Side-chain replacements in a nanobody against an acyl carrier protein

The target is an acyl carrier protein from Bacteroides: MKEEKLLKLFGEIFTEVPTNEIVLDAEFKEWEQYSSLTMMILIDKISTEFDVKLKILPLVKAETIGDILELIKG

The starting nanobody, our first template, is: QVQLVETGGGLVQAGGSLRLSCVASGGIDSIIAMGWFRQAPGKERDFVAGIVVIVGYTYYQDSVKGRFTISRDNAKNTVYLQMNSLKPEDTAVYYCKALALSLDEEGLIINVWGRGTLVTVSS

A model of the two together, with the target as the first chain:
């Protein structure tokens, strides 16, 4: 499922975030590990693993993991 | 079409150095990030080094820290990987990857892979 795959991906990138905090409502841009580096890794992995077209402005506006999931569902 | 072309691979003795180059061309509005991956025989493709273009942040896999340096030129479409103190375990096909904004569709993020360049490190 796309949701489960996306949550797993966030856990792989944000390794210092407890697993129970990696949920759709998580405001991942507030996490200590959030940076331009982790965002570039995230964009790369999402584009590749979900085979989706992503646009930069919706990604900049996204606040939660759930917001990212909606971009993937398209 | 967006293309990445790697150059600079070859055969080198252990302890030696190589400099890989990657040039991006085609329908690119701007490059967001570029990086290097490598695939050794019988292994999966692994991340090596990357650079976030606008801010200049560089990041490296632990096994290459201190030996490899990623950089780019002022033209913004070329990235280099300076590989020093090479070891036989660095033998692999090295692939360039770019994360860029497309000229064809405003705001579209594209991922592009190069064809790869072989690096062989002999003992």
């Amino acid at each position: 499922m796309k949701e489960e795959k996306l949550l797993k991906l966030f856990g792989e990138i944000f390794t210092e975030v407890p697993t129970n905090e990696i949920v759709l409502d998580a405001e991942f841009k507030e996490w200590e590990q959030y940076s331009s580096l982790t965002m570039m890794i995230l964009i790369d992995k999402i584009s590749t693993e979900f085979d989706v077209k992503l646009k930069i402005l919706p990604l900049v506006k996204a606040e939660t993991i759930g917001d990212i999931l909606e971009l993937i569902k398209g | 079409q967006v293309q990445l072309v790697e150059t600079g691979g070859g055969l080198v003795q252990a302890g030696g150095s190589l400099r890989l180059s990657c040039v991006a061309s085609g329908g690119i509005d701007s490059i967001i990030a570029m990086g290097w991956f490598r695939q050794a025989p019988g292994k999966e493709r692994d991340f090596v080094a990357g650079i976030v273009v606008i801010v200049g942040y560089t990041y490296y896999q632990d096994s290459v820290k201190g030996r490899f340096t990623i950089s780019r030129d002022n033209a913004k479409n070329t990235v280099y990987l300076q590989m020093n103190s090479l070891k036989p375990e660095d033998t692999a096909v090295y692939y360039c990857k770019a994360l860029a904004l497309s000229l064809d569709e405003e705001g579209l993020i594209i991922n592009v892979w190069g064809r790869g360049t072989l690096v062989t490190v002999s003992s």

The site is a helical surface running from target Ser36 to Thr48, together with the loop Lys53 to Lys55 and the nearby Ile56 and Leu59. At the start, the binder's CDR1 and CDR2 meet target Leu37 and Met40. Its CDR3 forms salt bridges with target Asp44 and Lys55, and backbone hydrogen bonds with target Leu54 and Ile56.

Every structure and outcome here comes from computation, and none from measurement. Residues are numbered sequentially along each chain, without an antibody numbering scheme. Each candidate is built on and compared with the template, the best design so far.

1. Val55Phe, in CDR2, makes no real difference to the prediction. The valine only grazes target Ser36, and the phenylalanine finds no lasting contact. In this pose the extra hydrophobic surface apparently goes unused, and the template stays.

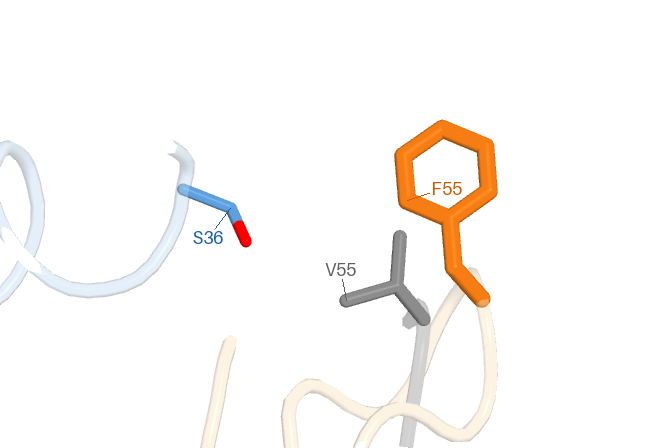
Val55Phe near target Ser36, with the old side chain in gray, the new one in orange and target residues in blue. Throughout, dashed lines are the polar contacts of just the one model drawn; the text goes by what most predictions agree on, which may be fewer bonds.

2. Gly107Leu, in CDR3, comes out behind in the prediction. The glycine makes a backbone hydrogen bond with target Ile56, whereas the candidate cannot be placed reliably on the target. Glycine's small size or conformational freedom may suit this close approach of two backbones. It is kept.

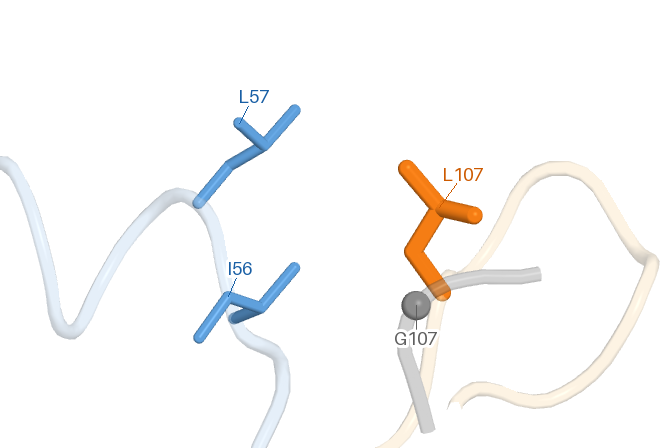
Gly107Leu beside target Ile56 and Leu57.

3. With Ile109Val, in CDR3, the prediction is essentially unchanged. The shorter side chain keeps the backbone hydrogen bond to target Leu54 and the packing against Leu54 and Ile56, but loses target Ile43 and Lys55. Binder Glu105 and Leu108 gain contacts with the loop's lysines, which may compensate. The template keeps isoleucine.

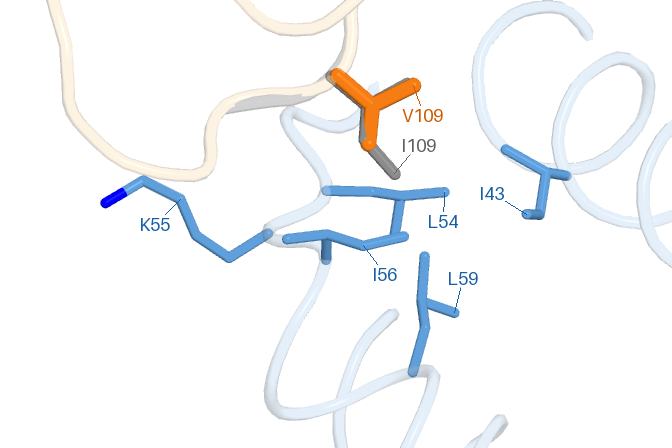
Ile109Val among target Ile43, Leu54, Lys55, Ile56 and Leu59.

4. Ala33Asn, in CDR1, comes out far ahead in the prediction. The alanine lies against target Met40, while the asparagine lies against Asp44, and the surrounding contacts rearrange. Binder Tyr59 leaves target Leu37 and hydrogen-bonds to Asp44, binder Val52 takes up Leu37, and framework Phe37 reaches target Thr48. A neutral amide suits the neighbourhood of a carboxylate, though the gain may owe much to the shifted pose. This becomes the template.

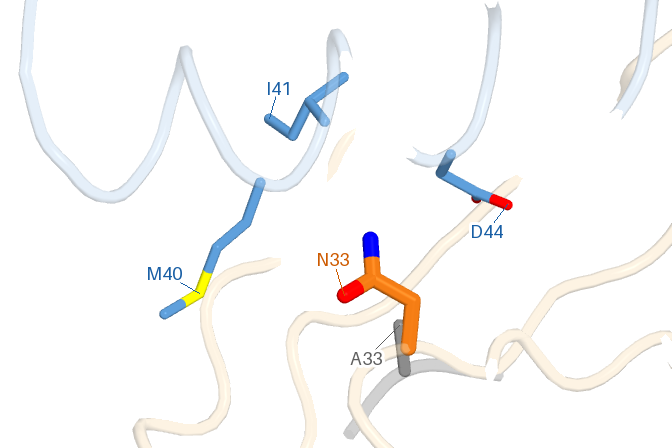
Ala33Asn with target Met40, Ile41 and Asp44, the old binder laid onto the new pose.

5. The predicted effect of Leu108Thr, in CDR3, is negative. Both residues touch target Lys53, but binder Ile109 loses its packing with target Leu54 and Lys55, despite some new contacts elsewhere. A short, beta-branched side chain may support this stretch less well than leucine, which stays.

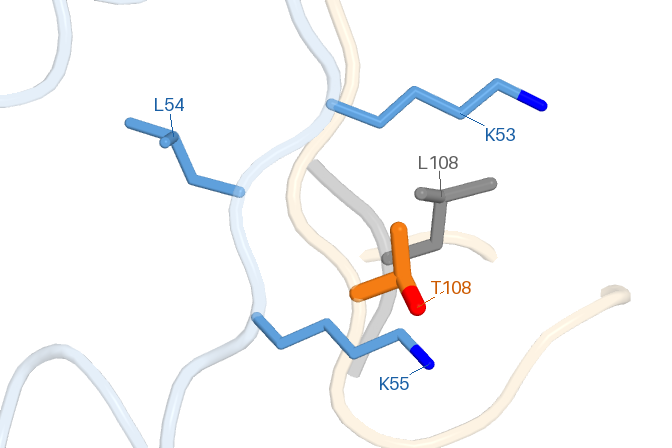
Leu108Thr against target Lys53, Leu54 and Lys55.

6. Tyr59Leu, in CDR2, falls far behind in the prediction. The tyrosine rests on target Ile41 and hydrogen-bonds to Asp44; with leucine, no dependable binding pose emerges. Ring, reach and hydroxyl all go at once, so this candidate cannot tell us which matters. It is dropped.

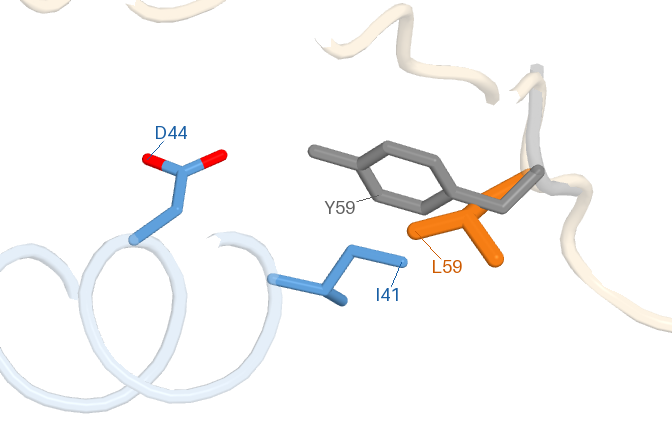
Tyr59Leu with target Ile41 and Asp44, the candidate laid onto the template's pose.

7. Asn33Asp/Leu99Ile has a strongly negative predicted effect. Binder Asp33 touches target Met40 and brings a negative charge close to Asp44, while residue 99, in CDR3, moves from target Asp44 to Ile43. Repulsion between the carboxylates is a plausible cause, but the two replacements are not separated, and neither is kept.

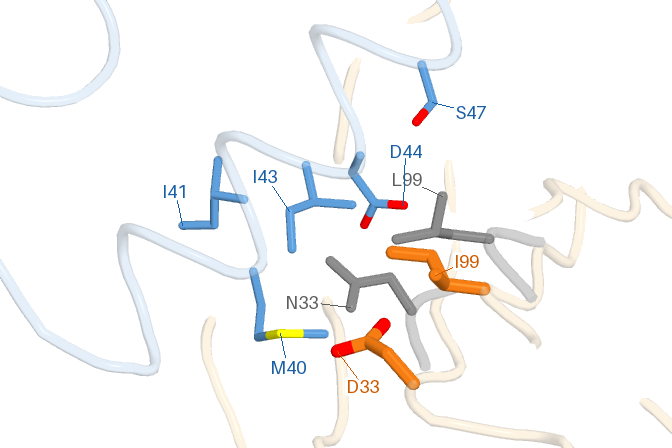
Asn33Asp/Leu99Ile near target Met40, Ile41, Ile43, Asp44 and Ser47.

8. Tyr57Val/Leu108Phe comes out behind in the prediction. In CDR2, the tyrosine covers target Leu37 and Ile41, while valine reaches only Leu37. Binder Phe108 adds target Lys55 to its contact with Lys53, and binder Glu105 loses its salt bridges to both as Glu106 takes over at Lys55. Either replacement could be responsible, and the template stands.

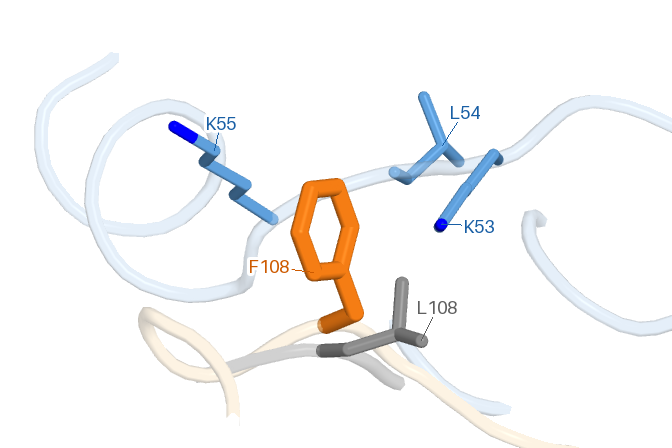
Leu108Phe against target Lys53, Leu54 and Lys55.

9. Tyr59Arg leaves the prediction about level. Arginine still packs against target Ile41, but gives up the hydrogen bond to Asp44 and sits near the like-charged target Lys45. Meanwhile, binder Asn33 gains hydrogen bonds to target Asp44 and the Met40 backbone, perhaps offsetting those costs. Tyrosine stays, though it is evidently not the only workable residue.

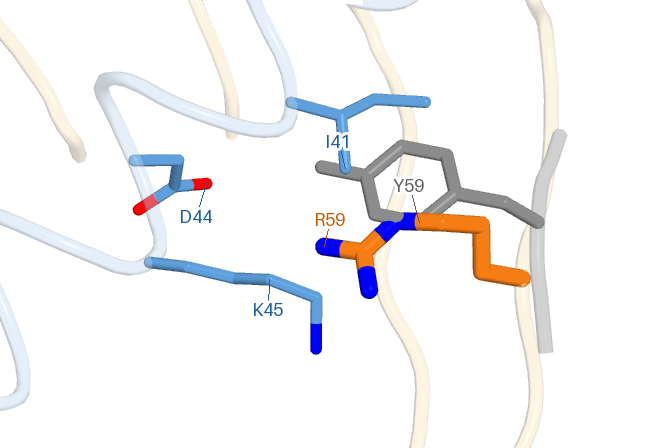
Tyr59Arg beside target Ile41, Asp44 and Lys45.

10. For Ile109Phe, the predicted effect is positive. In this template the isoleucine touches target Leu54, Lys55 and Ile56. The ring spans Ile43, Leu54, Ile56 and Leu59 and preserves the backbone hydrogen bond to Leu54. Fuller coverage of this hydrophobic cluster probably outweighs the loss of binder Glu105's two salt bridges. The candidate becomes the template.

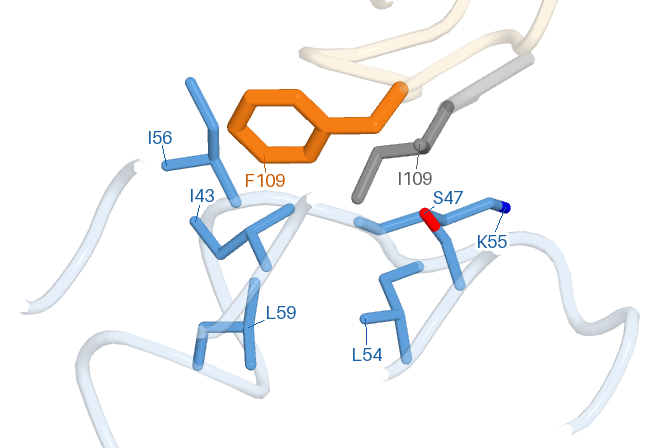
Ile109Phe among target Ile43, Ser47, Leu54, Lys55, Ile56 and Leu59.

11. Asn111Phe, in CDR3, puts the candidate far behind in the prediction. The asparagine hydrogen-bonds to target Ser47, whereas the ring merely lies against Ser47 and Asp51. Covering polar groups without offering them a partner is likely to be costly, so a ring that suits one patch need not suit the next. Asparagine is retained.

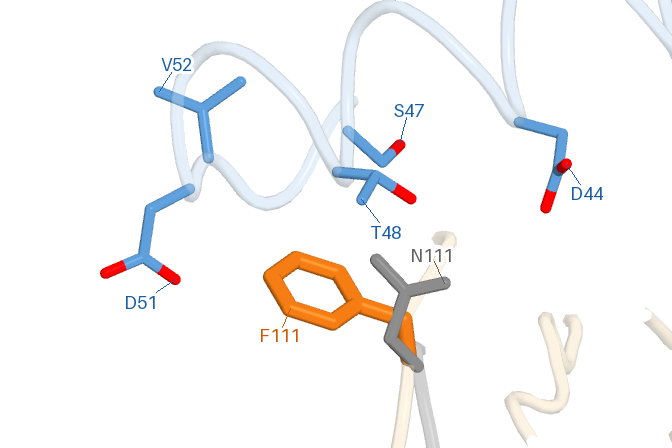
Asn111Phe near target Asp44, Ser47, Thr48, Asp51 and Val52.

12. Leu108Met has a roughly neutral predicted effect. Methionine, like leucine in the present template, packs against target Lys53 and Lys55. Either can presumably lie along the hydrocarbon part of a lysine side chain. The template is unchanged.

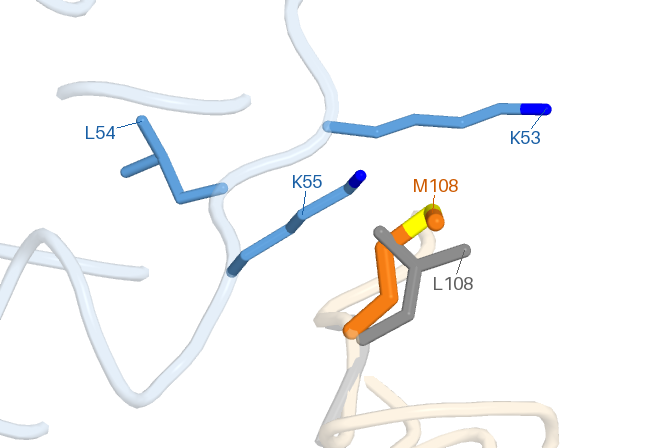
Leu108Met against target Lys53, Leu54 and Lys55.

13. The pair Tyr59Lys/Leu108Glu comes out behind in the prediction. Binder Lys59 loses the tyrosine's contacts with target Ile41, Asp44 and Lys45, and places its charge near Lys45. Binder Glu108 forms a salt bridge with target Lys53 but no longer touches Lys55. The blame cannot be divided, but a new salt bridge clearly does not guarantee a gain. Both are discarded.

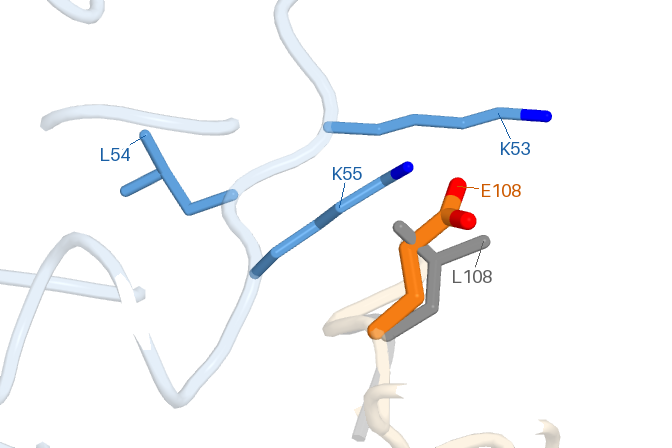
Leu108Glu beside target Lys53, Leu54 and Lys55.

14. The predicted effect of Phe109Gln is large and negative. The ring covers four hydrophobic target residues, and with glutamine no trustworthy pose is found. Since valine, isoleucine and phenylalanine are all accommodated here, the likely problem is a polar amide facing a nonpolar cluster. Phenylalanine stays.

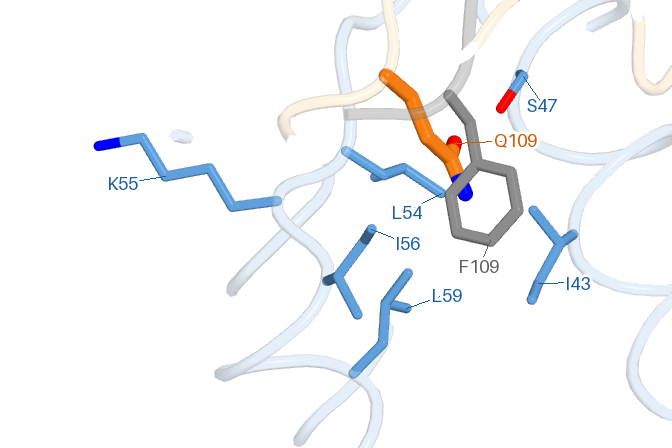
Phe109Gln with target Ile43, Ser47, Leu54, Lys55, Ile56 and Leu59.

15. Val55Phe/Tyr59Phe comes out ahead in the prediction. Where valine only brushes target Leu37, binder Phe55 covers Ser36, Leu37 and Met40. Binder Phe59 keeps target Ile41 and Lys45 but loses the hydrogen bond to Asp44, while binder Asn33 gains hydrogen bonds to Asp44 and the Met40 backbone. Val55Phe alone changes little in candidate 1, so its value may depend on the newer pose or on Phe59; neither replacement can claim the credit alone. Both enter the template.

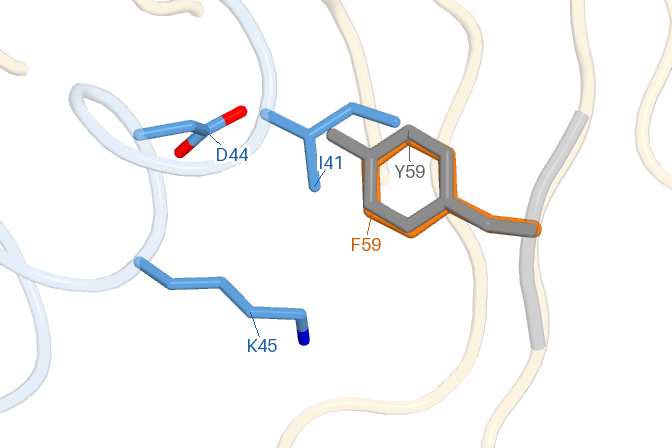
Tyr59Phe beside target Ile41, Asp44 and Lys45.

16. Tyr57Phe comes out about even in the prediction. Both rings rest on target Leu37 and Ile41, which suggests that the hydroxyl contributes little. The template keeps its tyrosine.

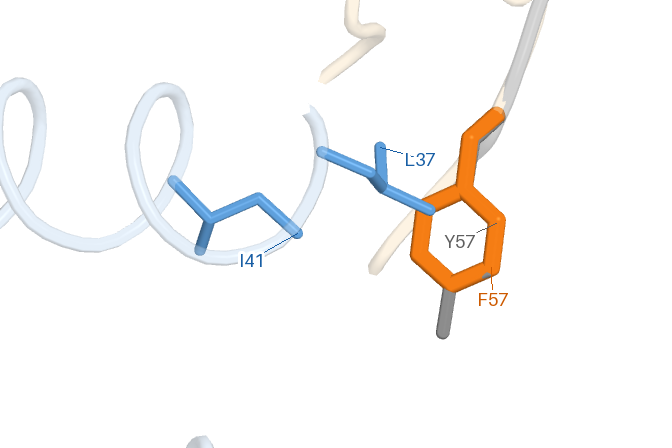
Tyr57Phe against target Leu37 and Ile41.

17. Phe55Val/Gly107Leu has a negative predicted effect. Binder Val55 retains only a glancing contact with target Leu37, and binder Ile54 loses target Met40. Binder Leu107 keeps the backbone hydrogen bond to target Ile56 and adds packing there, so leucine can fit. The loss could stem from either change, especially as Gly107Leu alone falls behind in candidate 2. Neither is adopted.

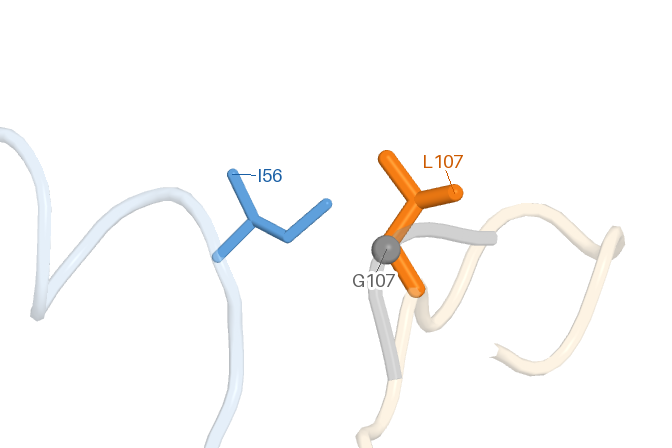
Gly107Leu beside target Ile56.

18. With Asn33Val, the candidate comes out far behind in the prediction. The asparagine hydrogen-bonds to target Asp44 and the Met40 backbone. Valine's side chain can do neither, and the complex has no reliable pose. Alanine does allow a pose in the starting design, so valine's branched bulk may add to the trouble. Asparagine remains.

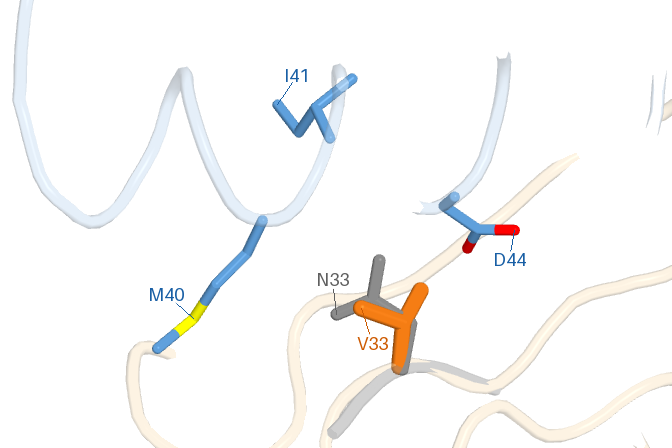
Asn33Val with target Met40, Ile41 and Asp44, the candidate laid onto the template's pose.

19. For Phe55Thr/Lys97His, the predicted effect is negative. Threonine scarcely reaches target Leu37 and gives up Ser36 and Met40. In CDR3, histidine touches target Thr48 in place of the lysine's salt bridge with Asp44. Lost packing and lost charge pairing are both plausible causes, and the template is retained.

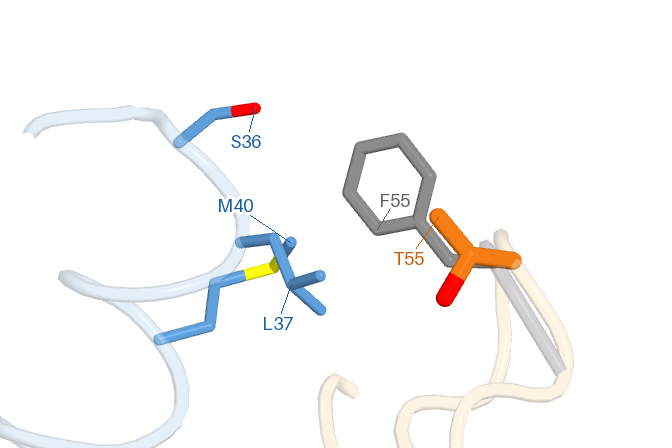
Phe55Thr near target Ser36, Leu37 and Met40.

The best design overall is candidate 15, which carries Ala33Asn/Val55Phe/Tyr59Phe/Ile109Phe. It comes out far ahead of the start in the prediction, and its interface is modelled with confidence.

Its sequence is: QVQLVETGGGLVQAGGSLRLSCVASGGIDSIINMGWFRQAPGKERDFVAGIVVIFGYTFYQDSVKGRFTISRDNAKNTVYLQMNSLKPEDTAVYYCKALALSLDEEGLFINVWGRGTLVTVSS

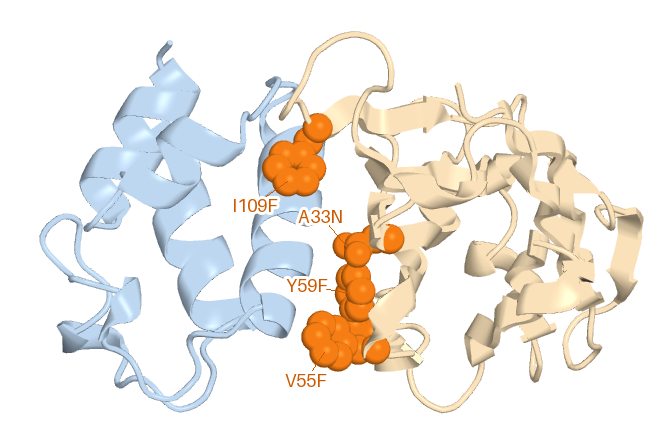
The whole final complex, with the target in pale blue, the binder in pale orange and the side chains that differ from the start as orange spheres.

What does this target want from a binder? The predictions favor two hydrophobic contacts with polar partners between them. Binder position 109 needs a nonpolar side chain, with phenylalanine the best of those tried, for target Ile43, Leu54, Ile56 and Leu59. Around target Leu37, Met40 and Ile41, the favored arrangement has rings at binder positions 55, 57 and 59, with no apparent need for hydroxyls.

Between these patches, the predictions favor binder Asn33 for target Asp44 and the Met40 backbone, and binder Asn111 for target Ser47. Binder Lys97 also pairs with Asp44, although it is never tested alone. Along the target's loop, they favor keeping the backbone hydrogen bonds of binder Gly107 and Phe109, with leucine or methionine at 108 against the lysines.

The binder replacements to avoid, on these predictions, are valine at 33, leucine at 59 or 107, threonine at 108, glutamine at 109 and phenylalanine at 111. Aspartate at 33 and small residues at 55 or 57 also look unfavorable, but that evidence comes mainly from paired replacements.